Engineer: How does an antibody grip a surface where acidic side chains, which favor water, sit beside greasy ones? That is the problem at this largely helical site on a DUF1987 domain-containing protein from Bacteroidota.

The target is: MEKLKIKETTKTPSVSFDPEHGLFEIRGKSIPENSSGFYGPLIQYVEKYAGNPAARTVLSVRFEFFNTSSSNRIHALFKRFERIFLADRDVLIRWYCENSDDNMRDAGRDFKAILQVPFEIVEVDEL

The starting antibody Fv is: VH: QVQLVQSGAEVKKPGASVKVSCKAFGYTLGSNIVHWVRQAPGQGLEWVGWIAFGIGVTNYAQKFQGRVTMTRDTSISTAYMELSRLRSDDTAVYYCARQVEGGMILDIWGQGTMVTVSS VL: DIQMTQSPSSVSASVGDRVTIACRASESSSNYLNWYQQRPGKAPQLLIYAASNLHSGVPSRFSGSGSGTDFTLTINSLQPEDFATYYCQQGYSSRPTFGGGTKLEIK

Predicted complex (target, then binder):
């Protein structure tokens, strides 16, 4: 399965998916005009990956900001990783937030509370 | 000290809508999941849905899809449930409850709001 | 959705009795099973979470057990204040559901 790389824009995050090693990264701002258009292909990619996942899968997300329409799509993406975990595979989601960003920390806590997949909130000085 | 206070009782006619509020006192709902659960007179508890207060993600029971909308106002720590196209079997006490951890554990409940739907 | 079946629907017992209430899930819920007590005219209150953990302030005469599909709530040495309706609730799926309730009446 080929790696997926998408460069960031002022409205969309960068994406670096490495299925061979089970390393998935999303970084930047998520305020797309069409959230389904941006996240739909990512969800489909993870659905295909789920058919033959790596021994360990780690999704790392570093959102500077995201809007409400992105919230729904981000949740859908996390649910696809959760499905892999519920099929008895090793999956971890890491949610990075800056120490001073209470809103992003609270968002991470909300996602953690509605997911069964291992979900770790990592506080850092800078993303 | 921490409590959820709901809006007062409502009497509605069939076909109308109702909007119930749930406000946190002594605590902010920032990272909480707010559930709505109803209880018809003499009946058991029925889950209506939840809203993740900080991120606005919602999930509704299948029977309420298309009739219920859950929203929140983060500035006043208040969650809302609106139920439309009311019918007599929607007559119930509607509770809000908070979840602070995984496992859908509802540790604090509002006092309930009686919604009566009658001709 | 996971359907929860409680039994019995009601039980009459005397102060000091041991009462056991059963809850069955239509699909495995692991240990994500919560119990609530509801006294007449009051909101429900959390009693037990994650199958067997007592919520803060709950008397030790209450205990919960089980995992997967079969769960029980046990009240040892029933007290007058235990007159209430008890509900189980699965928290495993994204759409939690409640059992039908068990009304505990004191003889």
């Amino acid at each position: 399965m080929e790696k997926l790389k998408i460069k960031e824009t002022t409205k969309t995050p960068s994406v670096s998916f490495d299925p061979e090693h089970g390393l998935f990264e999303i970084r930047g701002k998520s305020i797309p005009e069409n959230s389904s258009g941006f996240y739909g292909p990512l969800i489909q990619y993870v659905e295909k990956y789920a058919g033959n996942p790596a021994a360990r899968t780690v999704l790392s997300v570093r959102f500077e900001f995201f809007n409400t329409s992105s919230s729904n799509r981000i949740h859908a993406l996390f649910k696809r990783f959760e499905r892999i975990f519920l099929a008895d595979r090793d999956v971890l989601i890491r949610w990075y937030c800056e120490n001073s960003d209470d809103n992003m920390r609270d968002a991470g806590r909300d996602f953690k509370a509605i997911l069964q997949v291992p979900f770790e909130i990592v506080e850092v000085d800078e993303l | 000290q921490v409590q959820l206070v709901q809006s007062g009782a409502e009497v509605k006619k069939p076909g109308a809508s109702v909007k119930v509020s749930c406000k946190a006192f002594g605590y902010t709902l920032g990272s909480n999941i707010v559930h709505w659960v109803r209880q018809a007179p003499g009946q058991g508890l029925e889950w209506v849905g939840w809203i993740a207060f900080g991120i606005g993600v919602t999930n509704y029971a299948q029977k309420f899809q298309g009739r219920v909308t859950m929203t929140r106002d983060t500035s006043i720590s208040t969650a809302y449930m609106e139920l439309s196209r009311l019918r007599s079997d929607d007559t119930a006490v509607y509770y809000c409850a908070r979840q602070v951890e995984g496992g859908m554990i509802l540790d604090i409940w509002g006092q309930g709001t009686m919604v009566t739907v009658s001709s | 959705d996971i359907q929860m079946t409680q039994s019995p629907s009601s039980v009459s017992a005397s102060v000091g009795d041991r009462v056991t209430i059963a809850c069955r899930a239509s699909e495995s819920s692991s240990n994500y099973l919560n119990w609530y007590q509801q006294r007449p005219g009051k909101a429900p209150q959390l009693l037990i979470y994650a199958a067997s953990n007592l919520h803060s302030g709950v008397p030790s005469r209450f205990s919960g057990s089980g995992s997967g599909t079969d769960f029980t709530l046990t009240i040892n040495s029933l007290q007058p204040e235990d007159f209430a309706t008890y509900y189980c609730q699965q928290g495993y799926s994204s759409r939690p559901t409640f059992g039908g309730g068990t009304k505990l009446e004191i003889k």

Analyst: Every structure and outcome here is a model's prediction, plausible but not measured. H: and L: mark the binder's heavy and light chains, and unprefixed residues belong to the target. Numbering runs sequentially along each chain.

Engineer: H:Ser31, in the first heavy-chain loop, rests against Asp106. What would you expect H:serine 31 to threonine to do to binding?

Analyst: Probably weaken it greatly. No reliable bound arrangement emerges, so contacts cannot explain why. Branching so near the backbone may fit poorly.

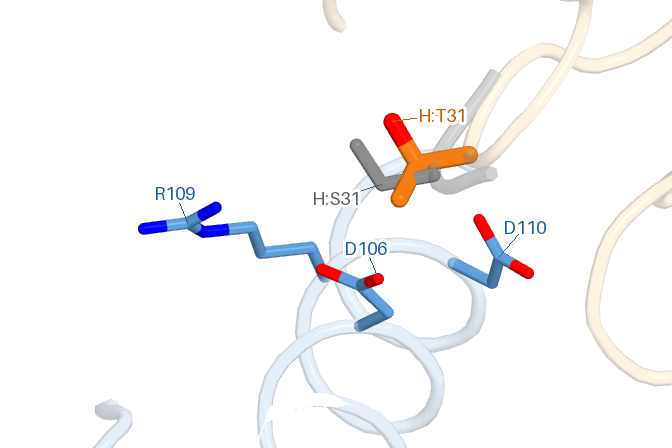
H:serine 31 to threonine beside Asp106, Arg109 and Asp110, with the old side chain gray, the new orange and target residues blue. Only one of the repeated predictions is pictured each time, with dashes for its possible hydrogen bonds; the description keeps to bonds found in a majority of the models.

Engineer: In the second heavy-chain loop, H:Ala52 touches Asp110. H:Ile55 nestles against Phe66, Ala107, Asp110 and Phe111, its backbone hydrogen bonding to Ser71 and Asp110. What do H:alanine 52 to tyrosine and H:isoleucine 55 to lysine together do to affinity?

Analyst: They are predicted to reduce it sharply, leaving no dependable placement. Crowding by the ring or burial of lysine's charge could be responsible.

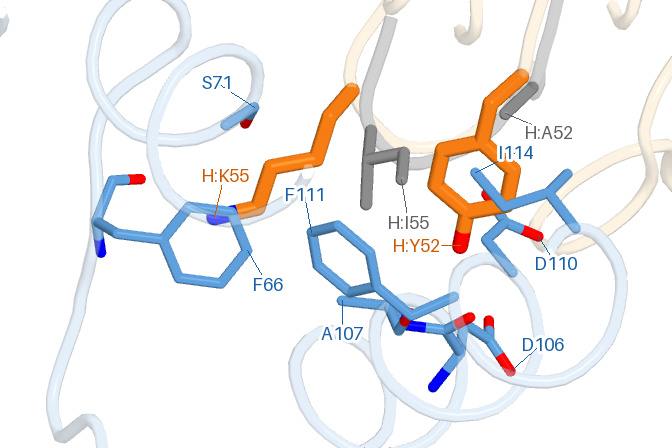
H:alanine 52 to tyrosine and H:isoleucine 55 to lysine, overlaid on the earlier pose near Phe66, Asp110 and Phe111.

Engineer: H:Gly102, in the third heavy-chain loop, grazes Ala113. Does H:glycine 102 to aspartate weaken binding?

Analyst: Yes, severely, in the prediction. The complex is uncertain, but backbone oxygens near the end of the target helix may repel a carboxylate.

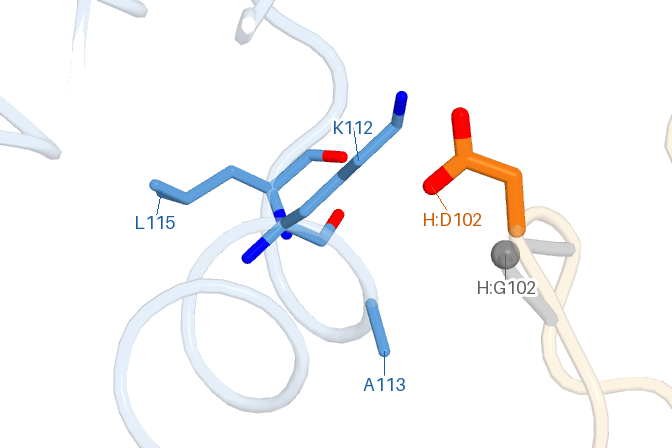
H:glycine 102 to aspartate, overlaid on the earlier pose near Lys112, Ala113 and Leu115.

Engineer: L:Tyr92, in the third light-chain loop, lies against Gln116 and makes a backbone hydrogen bond to it. Is L:tyrosine 92 to glutamine, with H:isoleucine 55 to methionine at the phenylalanine patch, worth synthesizing for tighter binding?

Analyst: No, it is expected to bind far worse, with no trustworthy docking. Flexible side chains may pack less snugly, though either swap could be responsible.

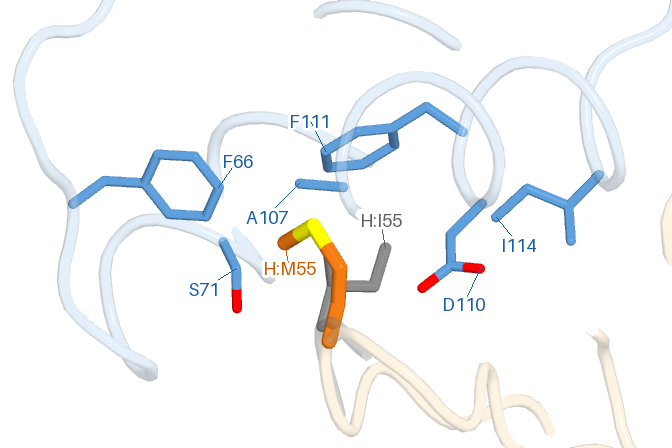
H:isoleucine 55 to methionine near Phe66, Ala107 and Phe111.

Engineer: At those same contacts, is H:isoleucine 55 to methionine with L:tyrosine 92 to asparagine likely to make the binder stickier?

Analyst: No, it is predicted to be much less sticky, again without a settled position. Both steps introduce methionine and remove tyrosine, so the causes remain entangled. The start is still the incumbent, our best so far.

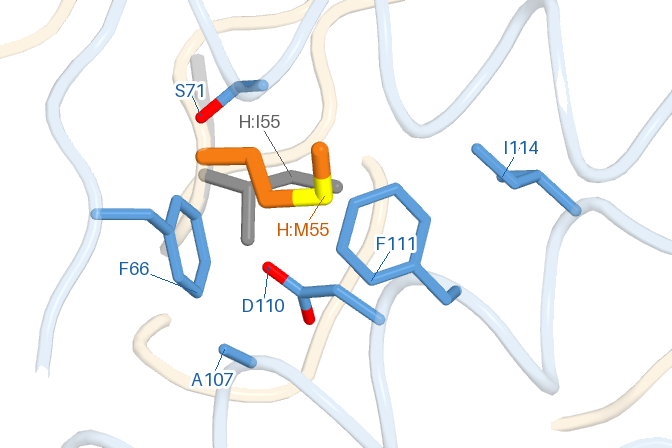
H:isoleucine 55 to methionine, overlaid on the earlier pose near Phe66, Ser71 and Phe111.

Engineer: The backbone of H:Gly54 hydrogen bonds to Asp110. Rate H:glycine 54 to serine: helps, hurts, or neutral?

Analyst: It helps predicted binding greatly, and this becomes the incumbent. Serine keeps that bond, touches Asp106 and Asp110, and hydrogen bonds to Ala107's backbone. The backbone of H:Phe53 also gains a bond to Asp110, suggesting the loop settles better around the carboxylate.

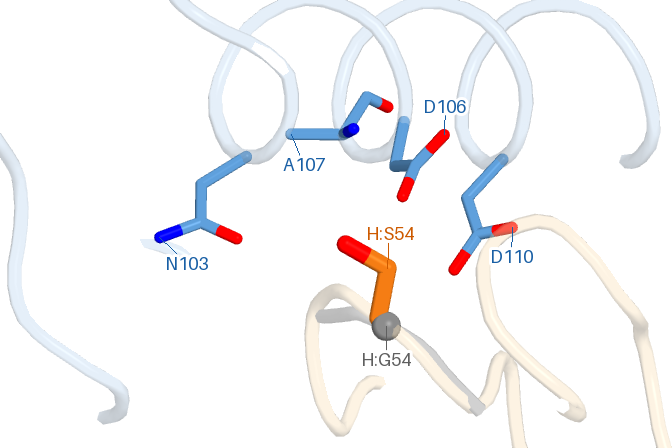
H:glycine 54 to serine among Asp106, Ala107 and Asp110.

Engineer: H:Gly30 only brushes Asp106 and Asp110. What would you expect from H:glycine 30 to lysine?

Analyst: Probably no change in binding, so the incumbent stays. Lysine reaches Asp106, and H:Ser31 trades packing there for a hydrogen bond. However, H:Ser54 loses its Ala107 bond and Asp110 packing, so gains and losses may cancel.

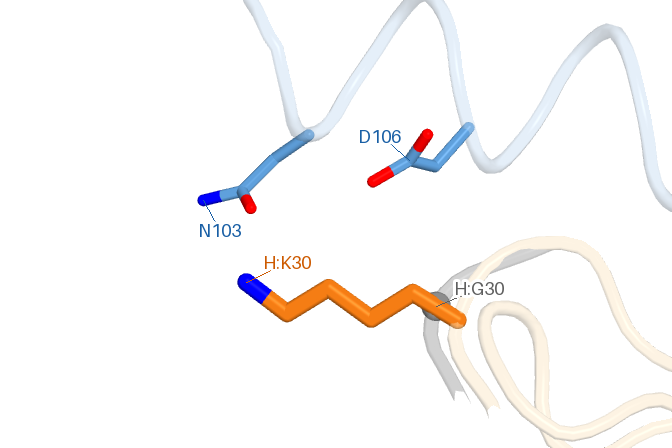
H:glycine 30 to lysine near Asn103 and Asp106.

Engineer: H:Asn32 skims Asp110, while H:Trp50 leans on Ile114. What do H:asparagine 32 to tyrosine and H:tryptophan 50 to valine do to affinity?

Analyst: They reduce modelled affinity steeply. Tyrosine still scarcely reaches Asp110, and valine has no lasting target contact. H:Val57 picks up Ile114 and H:Ser54 adds a bond to Asp110, but both hydrogen bonds that arrived with H:Ser54 disappear. Losing the broad ring over Ile114 is a plausible cause, though not isolated.

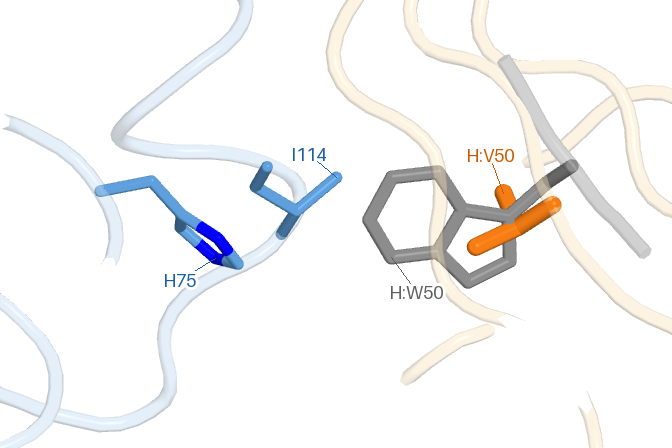
H:tryptophan 50 to valine near His75 and Ile114.

Engineer: H:Val57 sits against Ser71 and His75. Does H:valine 57 to tyrosine, with H:tryptophan 50 to glutamine beside Ile114, weaken binding?

Analyst: Yes, the predicted loss is large. Tyrosine contacts His75 and Ile114 but not Ser71, and glutamine hardly meets Ile114. This again suggests tryptophan matters, although tyrosine may share the blame.

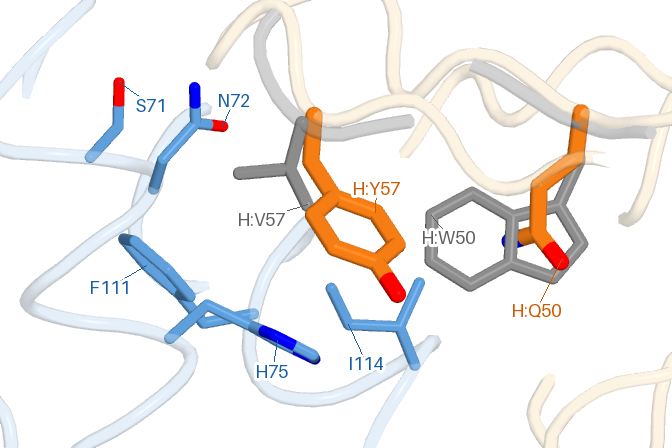
H:valine 57 to tyrosine and H:tryptophan 50 to glutamine near Ser71, His75 and Ile114.

Engineer: In the incumbent, H:Ser31 touches Asp106 and Arg109. Is H:serine 31 to tyrosine worth synthesizing for tighter binding?

Analyst: Probably not; computed binding looks unchanged, and serine stays. Tyrosine keeps only the Arg109 contact. Since a ring is tolerated, threonine's trouble seems more about shape than size.

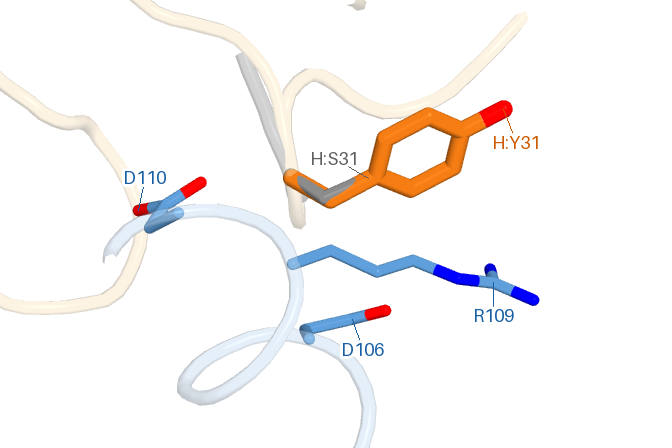
H:serine 31 to tyrosine beside Asp106, Arg109 and Asp110.

Engineer: Back at H:Gly30, on the fringe of both aspartates, is H:glycine 30 to glutamate likely to make the binder stickier?

Analyst: No, far less sticky in the model. Its negative charge lands near Asp106, and H:Ser54 loses its Ala107 bond. Lysine loses that bond without a net penalty, which points to charge repulsion here.

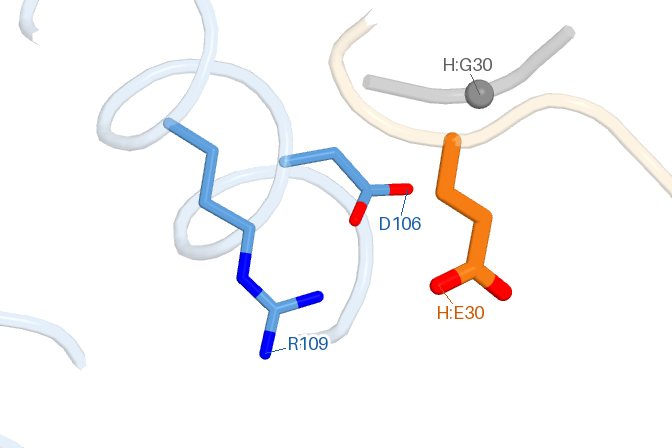
H:glycine 30 to glutamate near Asp106 and Arg109.

Engineer: H:Val100 grazes Ala113, and H:Ser31 still meets Asp106 and Arg109. Rate H:serine 31 to glycine with H:valine 100 to arginine: helps, hurts, or neutral?

Analyst: The pair helps predicted binding, and both swaps join the incumbent. The backbones of H:Gly31 and H:Asn32 now bond to Asp110, although H:Ser54 loses its Ala107 bond and Asp110 packing. H:Arg100 finds no steady partner. Glycine may let the loop turn toward Asp110, but neither swap can claim the credit alone.

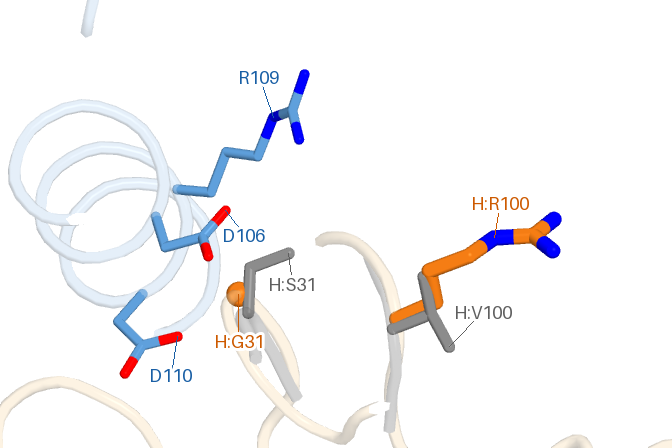
H:serine 31 to glycine and H:valine 100 to arginine, shown with Asp106, Arg109 and Asp110.

Engineer: H:Gly102 still only brushes Ala113. What would you expect H:glycine 102 to arginine to do to binding?

Analyst: Strengthen it, by the prediction, making this the incumbent. Arginine lies along Lys112, Ala113 and Gln116, and hydrogen bonds to the backbones of Lys112, Leu115, Gln116 and Val117. Its positive tip probably satisfies carbonyl oxygens where the helix gives way to a loop, which would also explain aspartate's poor showing.

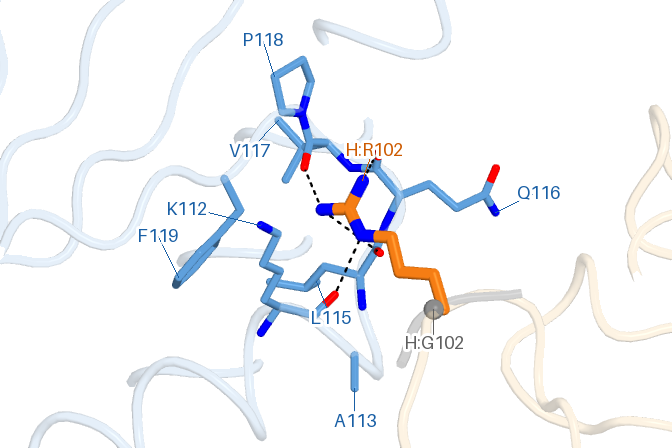
H:glycine 102 to arginine near Lys112, Leu115, Gln116 and Val117.

Engineer: H:Gly30 remains in faint contact with Asp106 and Asp110. What does H:glycine 30 to asparagine do to affinity?

Analyst: It leaves predicted affinity about the same, so glycine stays. Asparagine touches Asp106, apparently adding little while avoiding glutamate's repulsion.

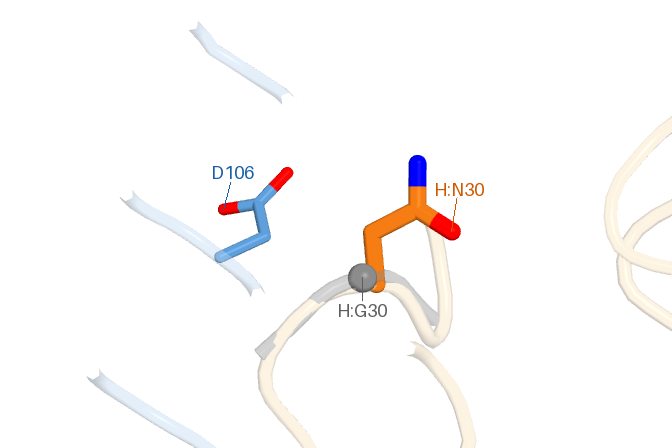
H:glycine 30 to asparagine beside Asp106.

Engineer: Which design ranks highest overall?

Analyst: The one carrying H:Gly31, H:Ser54, H:Arg100 and H:Arg102. It is predicted to bind far better than the start, with a confidently modelled interface.

Its sequence is: VH: QVQLVQSGAEVKKPGASVKVSCKAFGYTLGGNIVHWVRQAPGQGLEWVGWIAFSIGVTNYAQKFQGRVTMTRDTSISTAYMELSRLRSDDTAVYYCARQRERGMILDIWGQGTMVTVSS VL: DIQMTQSPSSVSASVGDRVTIACRASESSSNYLNWYQQRPGKAPQLLIYAASNLHSGVPSRFSGSGSGTDFTLTINSLQPEDFATYYCQQGYSSRPTFGGGTKLEIK

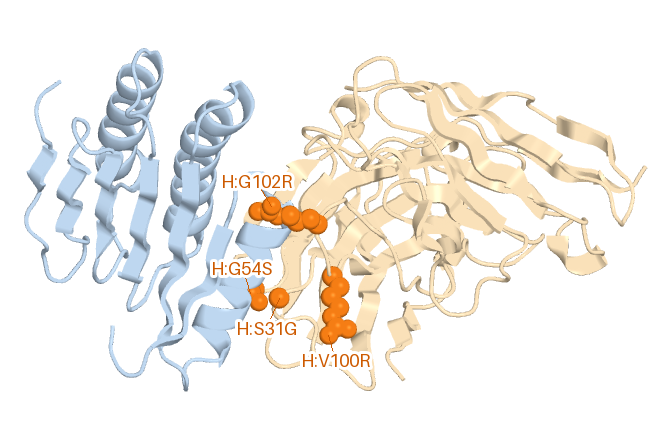
The whole final complex, with the target pale blue, the binder pale orange and side chains differing from the start as orange spheres.

Engineer: What does this target want from a binder?

Analyst: The predictions favor surrounding Asp110 with backbone hydrogen bonds, from H:Gly31, H:Asn32, H:Phe53, H:Ser54 and H:Ile55, with serine preferred over glycine at H:54. They favor hydrophobic cover nearby: H:Ile55 on the phenylalanines, H:Ile33 and H:Trp50 on Ile114, and H:Val57 against Ser71 and His75. Around the helix end, they favor donors to the target's backbone, H:Gln99 and H:Arg102, with L:Tyr92 alongside Gln116.

They argue against acidic side chains at H:30 and H:102, and threonine at H:31. Replacing H:Trp50, H:Ile55 or L:Tyr92, or enlarging H:Ala52, also looks risky, though that evidence comes only from paired swaps.